Editing a nanobody against TusB

The starting design is a 117-residue nanobody modelled against TusB, a sulfurtransferase complex subunit from Saccharospirillum. It sits across a helix and the last strand of the target.

Target sequence: MAFLTLTQPPTPRQLALFHVWLTSEDRLLLREDARVMIWQPNPTEAQGYIRESDAQALGGERHPDWALINDADWVEMTQQQHPVVTW

Starting nanobody: QVQLQESGGGLVQAGGSLRLSCAASGSTSGINSMGWYRQAPGKQRELVAVIVAGKAVYADSVKGRFTISRDNAKNTVYLQMDSLRPEDTAVYYCNAELRGSGGNEYWGQGTQVTVSS

The predicted pose of the binder on its target:
Amino acid sequence: MAFLTLTQPPTPRQLALFHVWLTSEDRLLLREDARVMIWQPNPTEAQGYIRESDAQALGGERHPDWALINDADWVEMTQQQHPVVTW
Amino acid sequence: QVQLQESGGGLVQAGGSLRLSCAASGSTSGINSMGWYRQAPGKQRELVAVIVAGKAVYADSVKGRFTISRDNAKNTVYLQMDSLRPEDTAVYYCNAELRGSGGNEYWGQGTQVTVSS
Repeated sequence: MAFLTLTQPPTPRQLALFHVWLTSEDRLLLREDARVMIWQPNPTEAQGYIRESDAQALGGERHPDWALINDADWVEMTQQQHPVVTW
Repeated sequence: QVQLQESGGGLVQAGGSLRLSCAASGSTSGINSMGWYRQAPGKQRELVAVIVAGKAVYADSVKGRFTISRDNAKNTVYLQMDSLRPEDTAVYYCNAELRGSGGNEYWGQGTQVTVSS
């Protein structure tokens, strides 16, 4: 069960890779420049997340595919899920 | 800049085995994925196998026959190819993608694999 943090919007090739590498059992967290994806549907099979503080900083509106997590949830997820990857 | 050097290709009879290697050199920190693609004459390049953080994914046509592995200490990815078939004949390309922005992908020169019946 992978935990992927995405820091920039993916290229078309990266999306193709994510389509084969990520499943519905995996989690995708948007950080940094990737946060712009919050206004569009999740393009992957993974469960989509954004930190609550990041969503608030962006004005609070988000596509329903992206669930909010707090910092405690984020820490717990990164401790329990492997592999943990930043992209 | 990352450079990728493939080796291990060649001619083999159907049912045989080959092991491809791809060594990465240069600025190799931050490589998130390494993998293998192949291109047969007149066809588009297709994914064979990719490995990210120890999790491997394979094309359906090679599952159960090919195994990808990575030696992080050597920055080298391997493709063990067993039960080779004539349809596996292609130029095999190593690929690496670095973390971050697009355009950080690198390709090897390719190595020919030819499987005779």

Residues are numbered sequentially along each chain, not by an antibody scheme. The nanobody's CDR2 covers a hydrophobic patch formed by target L17, V20, W21 and V85, and all three CDRs meet target W87. Nanobody Y37, N95, E97 and E105 form a polar cluster around target R13.

All structures and outcomes here are computed, not measured. Each variant is built on the best design so far, called the working design, and compared with it.

The first variant, V50→L in CDR2 with G100→V in CDR3, is predicted to reduce affinity. V50 originally rests against target L17, while G100 grazes target Q8, Q14 and W87. The variant cannot be placed reliably on the target, so contacts cannot tell us which edit is responsible.

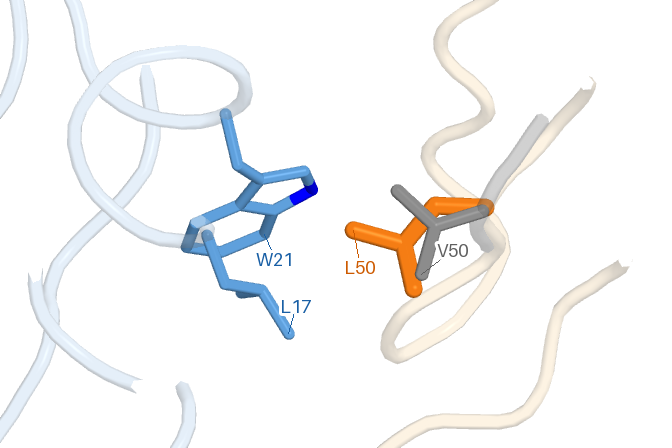
V50→L near target L17 and W21, with the old side chain in gray, the new one in orange and target residues in blue. In every panel, a dashed line is a polar contact in that particular model; the text counts only contacts that most of the models share.

The V52→I variant in CDR2 is expected to bind more strongly, and it becomes the working design. Isoleucine keeps valine's contacts with target W21, V85 and W87 and also reaches L17. The extra carbon probably fills hydrophobic space, although nanobody S33 loosens against target W87.

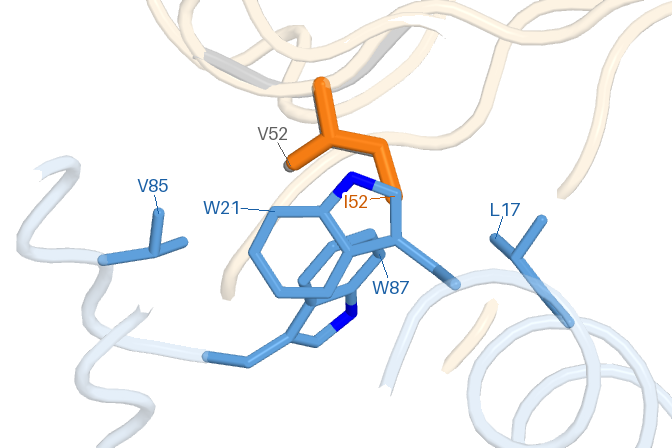
V52→I among target L17, W21, V85 and W87.

After L98→F and R99→Y in CDR3, predicted binding moves downward. Position 98 only brushes target W87 either way. R99 lies against target T86 and W87, whereas tyrosine keeps only T86, and nanobody K55 loses a backbone hydrogen bond to target W21. Either loss could contribute.

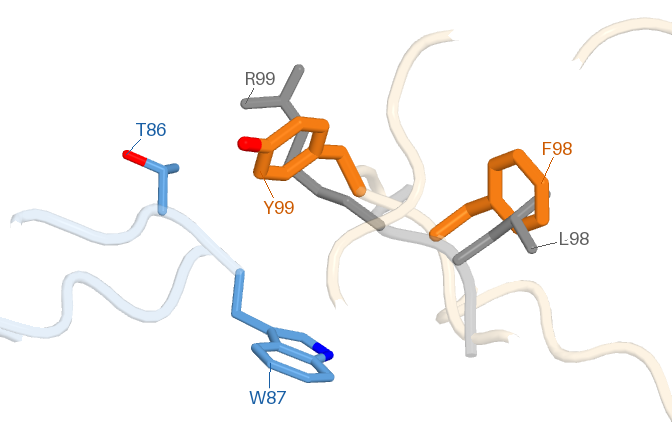
L98→F and R99→Y beside target T86 and W87.

S33→R in CDR1 is a strongly affinity-reducing change in the model. The serine sits at the edge of target L17 and W87. A long, charged arginine may not fit beside these hydrophobic residues, but no dependable complex emerges to confirm that.

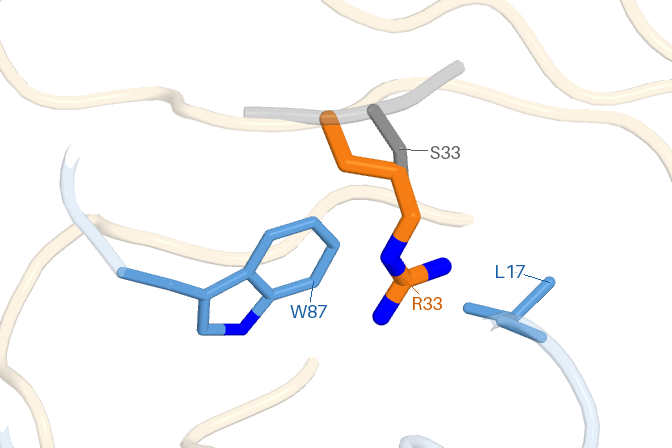
S33→R near target L17 and W87.

The variant with N32→S in CDR1 and R99→K is expected to bind far more weakly. N32 hydrogen-bonds to the backbone of target T86, and both original residues lean on target W87. Shortening both may undermine the hold on that strand, though the variant's placement is uncertain.

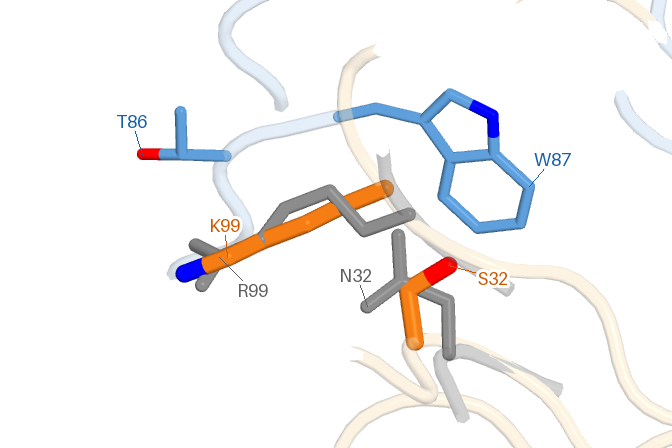
N32→S and R99→K beside target T86 and W87.

With N32→F and K55→W, modelled binding falls sharply. K55, in CDR2, hydrogen-bonds with target W21 and forms a salt bridge with target D26. Tryptophan cannot supply that charge, nor phenylalanine the side-chain hydrogen bond of N32. Without a trustworthy pose, both remain possible causes.

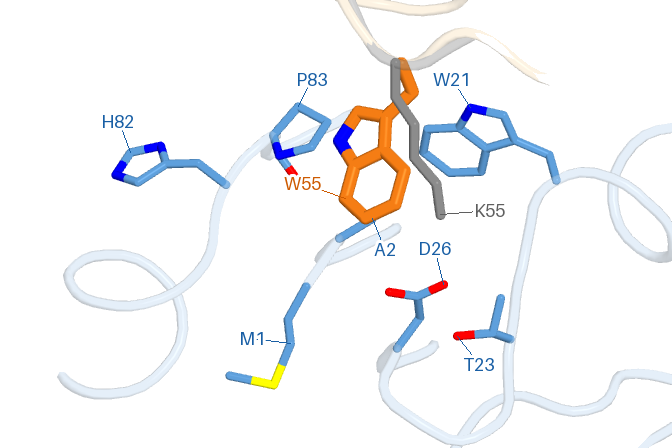
K55→W laid onto the earlier design's pose, near target A2, W21, D26 and P83.

Combining V57→G in CDR2 with G103→Y in CDR3 greatly enhances predicted affinity, and both edits are kept. Glycine gives up most of valine's contact with target V20 and W21, while position 103 finds no consistent partner before or after. Elsewhere, nanobody S33, L47 and V50 gain contacts with target W87, L17 and W21 respectively, and R99 leaves target W87. The nanobody may be settling differently, but neither edit can be credited alone.

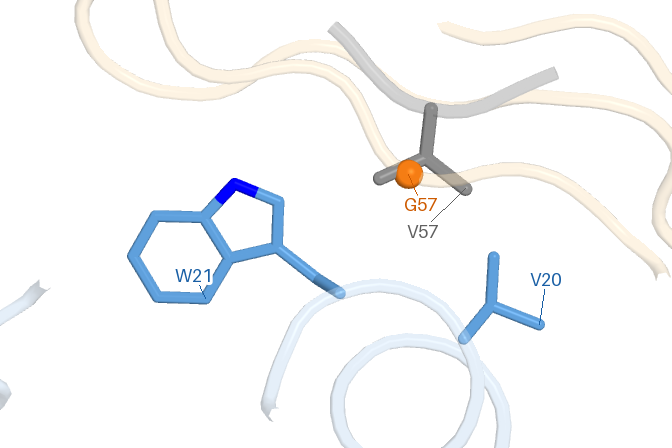
V57→G beside target V20 and W21.

The N32→L variant is expected to bind more strongly and is carried forward. In the working design, asparagine no longer shows its hydrogen bond to target T86 and simply rests against target W87. Leucine does the same, and its nonpolar side chain probably suits the indole ring better.

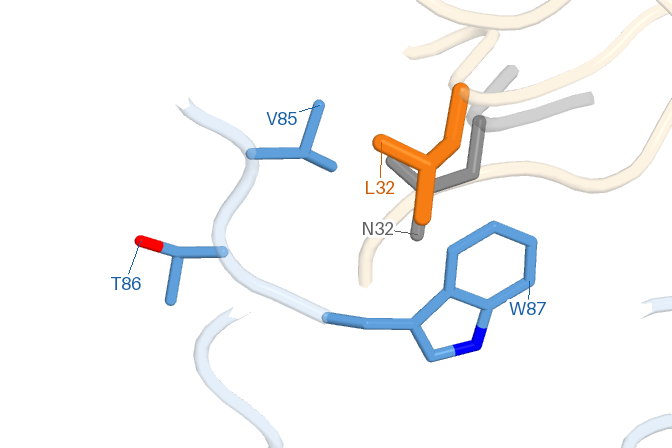
N32→L beside target V85, T86 and W87.

After L32→Q and I52→Y, computed binding drops steeply. Glutamine loses leucine's contact with target W87, while tyrosine still meets target W21, V85 and W87. Nanobody S33 and E97 also slip off W87, and E97 loses its hydrogen bond to target Q14. A new backbone hydrogen bond between nanobody Y58 and target V20 apparently cannot compensate.

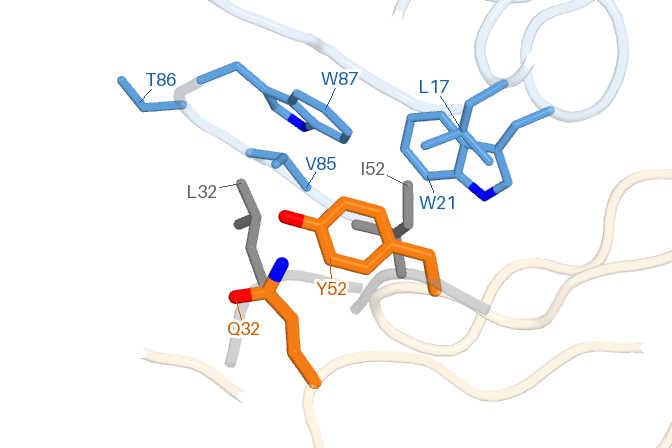
L32→Q and I52→Y with target L17, W21, V85, T86 and W87.

L32→H on its own reduces predicted affinity. Both side chains lie against target W87, so the contacts alone do not explain the difference. The more polar histidine may be a poorer partner for the ring.

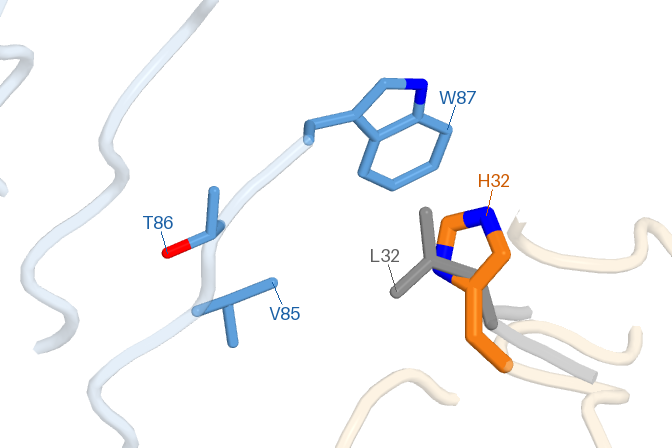
L32→H beside target V85, T86 and W87.

The variant with A56→V and E97→Q is expected to bind on par with the working design, which stays unchanged. Position 56, in CDR2, only skims target W21 in either form. In CDR3, glutamine stays against target W87 but loses glutamate's salt bridge to R13 and hydrogen bond to Q14. Nanobody Y37 loses its hydrogen bond to target R13 too, suggesting that these polar links bring little net benefit.

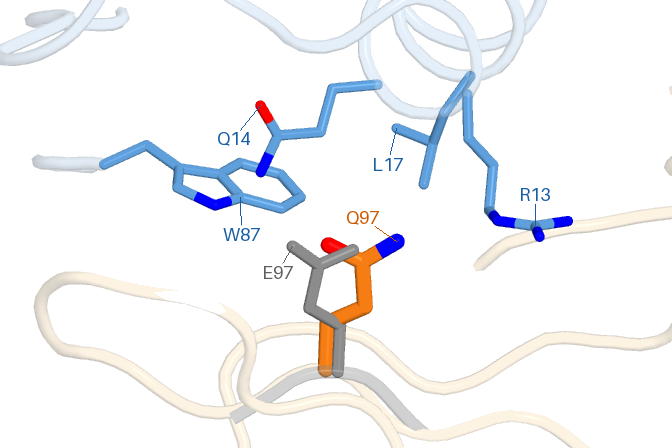
E97→Q among target R13, Q14, L17 and W87.

With V50→Y and I52→W, predicted binding moves far downward. Between them, the original residues fit against target L17, W21, V85 and W87. Two large aromatics probably overfill this space, although the model finds no convincing arrangement to inspect.

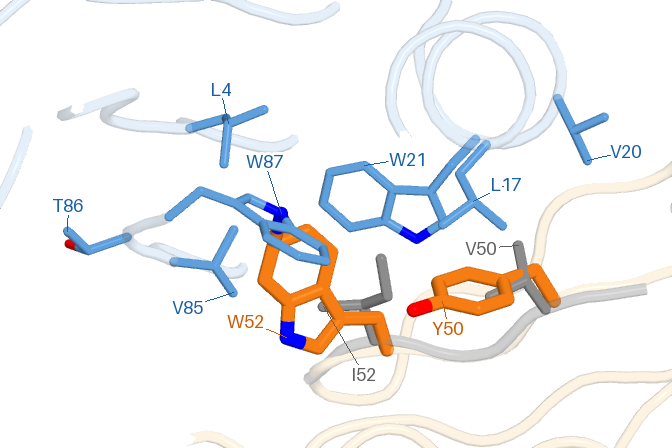
V50→Y and I52→W near target L17, W21, V85 and W87.

Y103→F is affinity-neutral in the model, and tyrosine stays. In the working design Y103 now touches target T11, whereas phenylalanine makes no lasting contact. Neither that contact nor the hydroxyl seems to matter much.

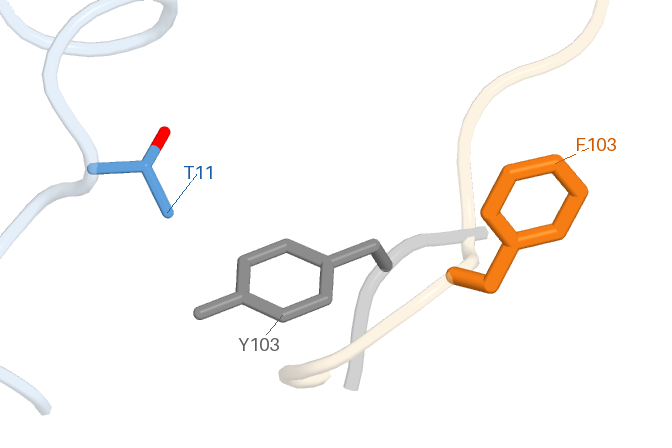
Y103→F near target T11.

The variant with I52→V and E97→I is expected to bind more strongly, and both edits enter the working design. Valine keeps the contacts with target W21, V85 and W87. I97 gives up glutamate's links to target R13 and Q14 but stays against W87. Nanobody Y37 loses its hydrogen bond to target R13, while nanobody W107 gains contact with that arginine and the G100 backbone bonds to target Q8. Since valine did worse than isoleucine at 52 earlier, a hydrophobic residue at 97 is the likelier cause, though it is not tested alone.

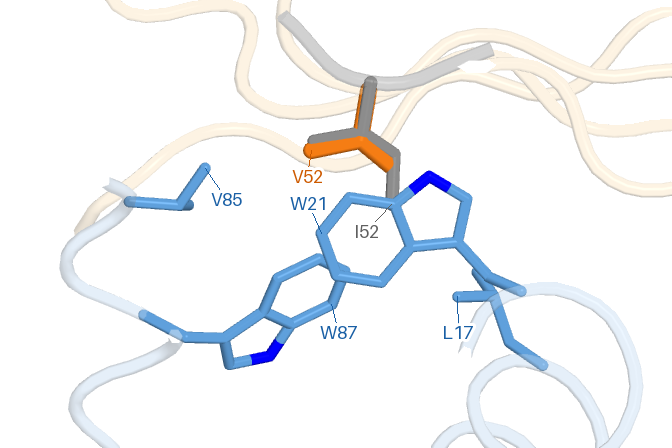
I52→V among target L17, W21, V85 and W87.

After L32→A and V50→M, modelled binding declines. Alanine hardly reaches target W87, where leucine made full contact. Methionine adds target V20 to valine's L17 and W21, but nanobody L47, G100 and W107 lose their respective contacts with target L17, Q8 and R13. A gap at 32, crowding at 50 or both could be responsible.

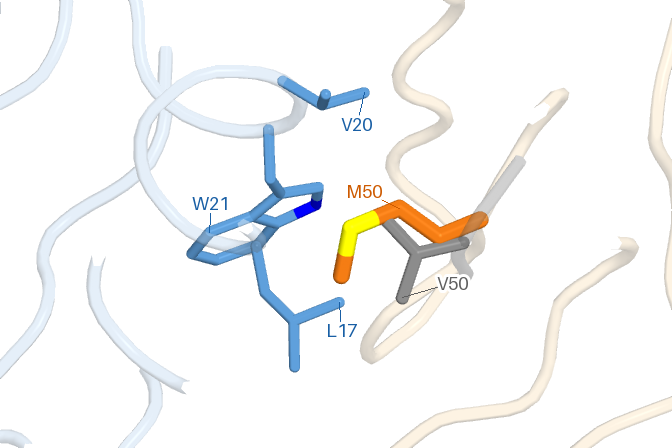
V50→M beside target L17, V20 and W21.

L32→N, a return to the starting residue, reduces predicted affinity. Asparagine touches target W87 just as leucine does, which again suggests that the nonpolar character of this contact matters.

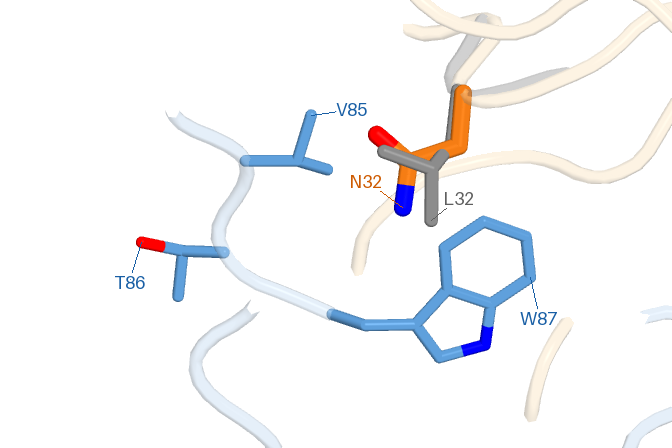
L32→N beside target V85, T86 and W87.

The G100→Y variant is expected to bind about as well as the working design and is not kept. Tyrosine finds no stable partner, the backbone hydrogen bond to target Q8 disappears, and nanobody W107 parts from target R13. Both contacts therefore look dispensable.

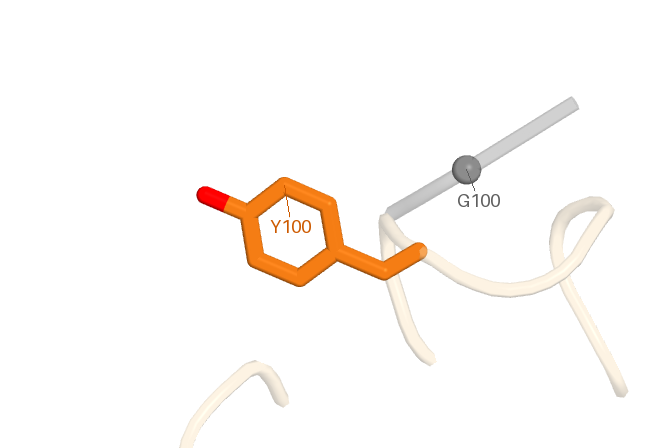
G100→Y, with no target residue close enough to be drawn.

The best design overall carries N32→L, V57→G, E97→I and G103→Y, with position 52 back at valine. Its interface is modelled with confidence, and its predicted binding is far better than at the start.

Final nanobody: QVQLQESGGGLVQAGGSLRLSCAASGSTSGILSMGWYRQAPGKQRELVAVIVAGKAGYADSVKGRFTISRDNAKNTVYLQMDSLRPEDTAVYYCNAILRGSGYNEYWGQGTQVTVSS

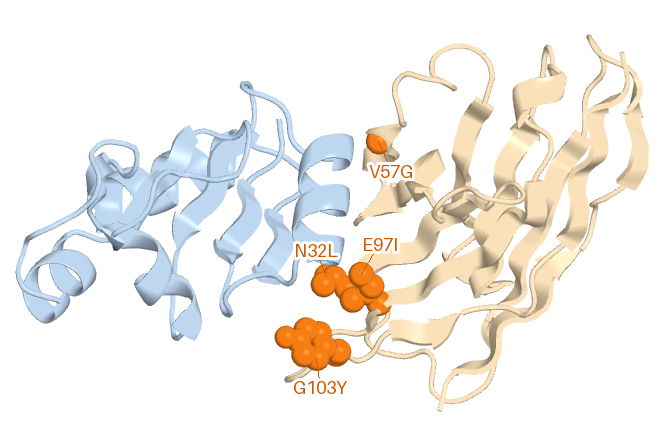
The final complex, with the target in pale blue, the nanobody in pale orange and side chains that differ from the start as orange spheres.

Against this target, the predictions favor aliphatic side chains of moderate size around target W87 and the neighboring L17, W21 and V85. On the nanobody, that means leucine at 32, valine at 50, valine or isoleucine at 52 and probably isoleucine at 97, with a small serine at 33. They also favor glycine at 57 together with an aromatic at 103, a pair whose contributions are not separated. The best design keeps K55 paired with target D26, E105 with target R13 and R99 with the backbone of target T86, while a charge at 97 appears unnecessary.

The predictions argue against polar residues at 32 and arginine at 33. Larger residues at 50, aromatics at 52 and replacements for K55 or R99 also look unfavorable, though each was tried only alongside another edit.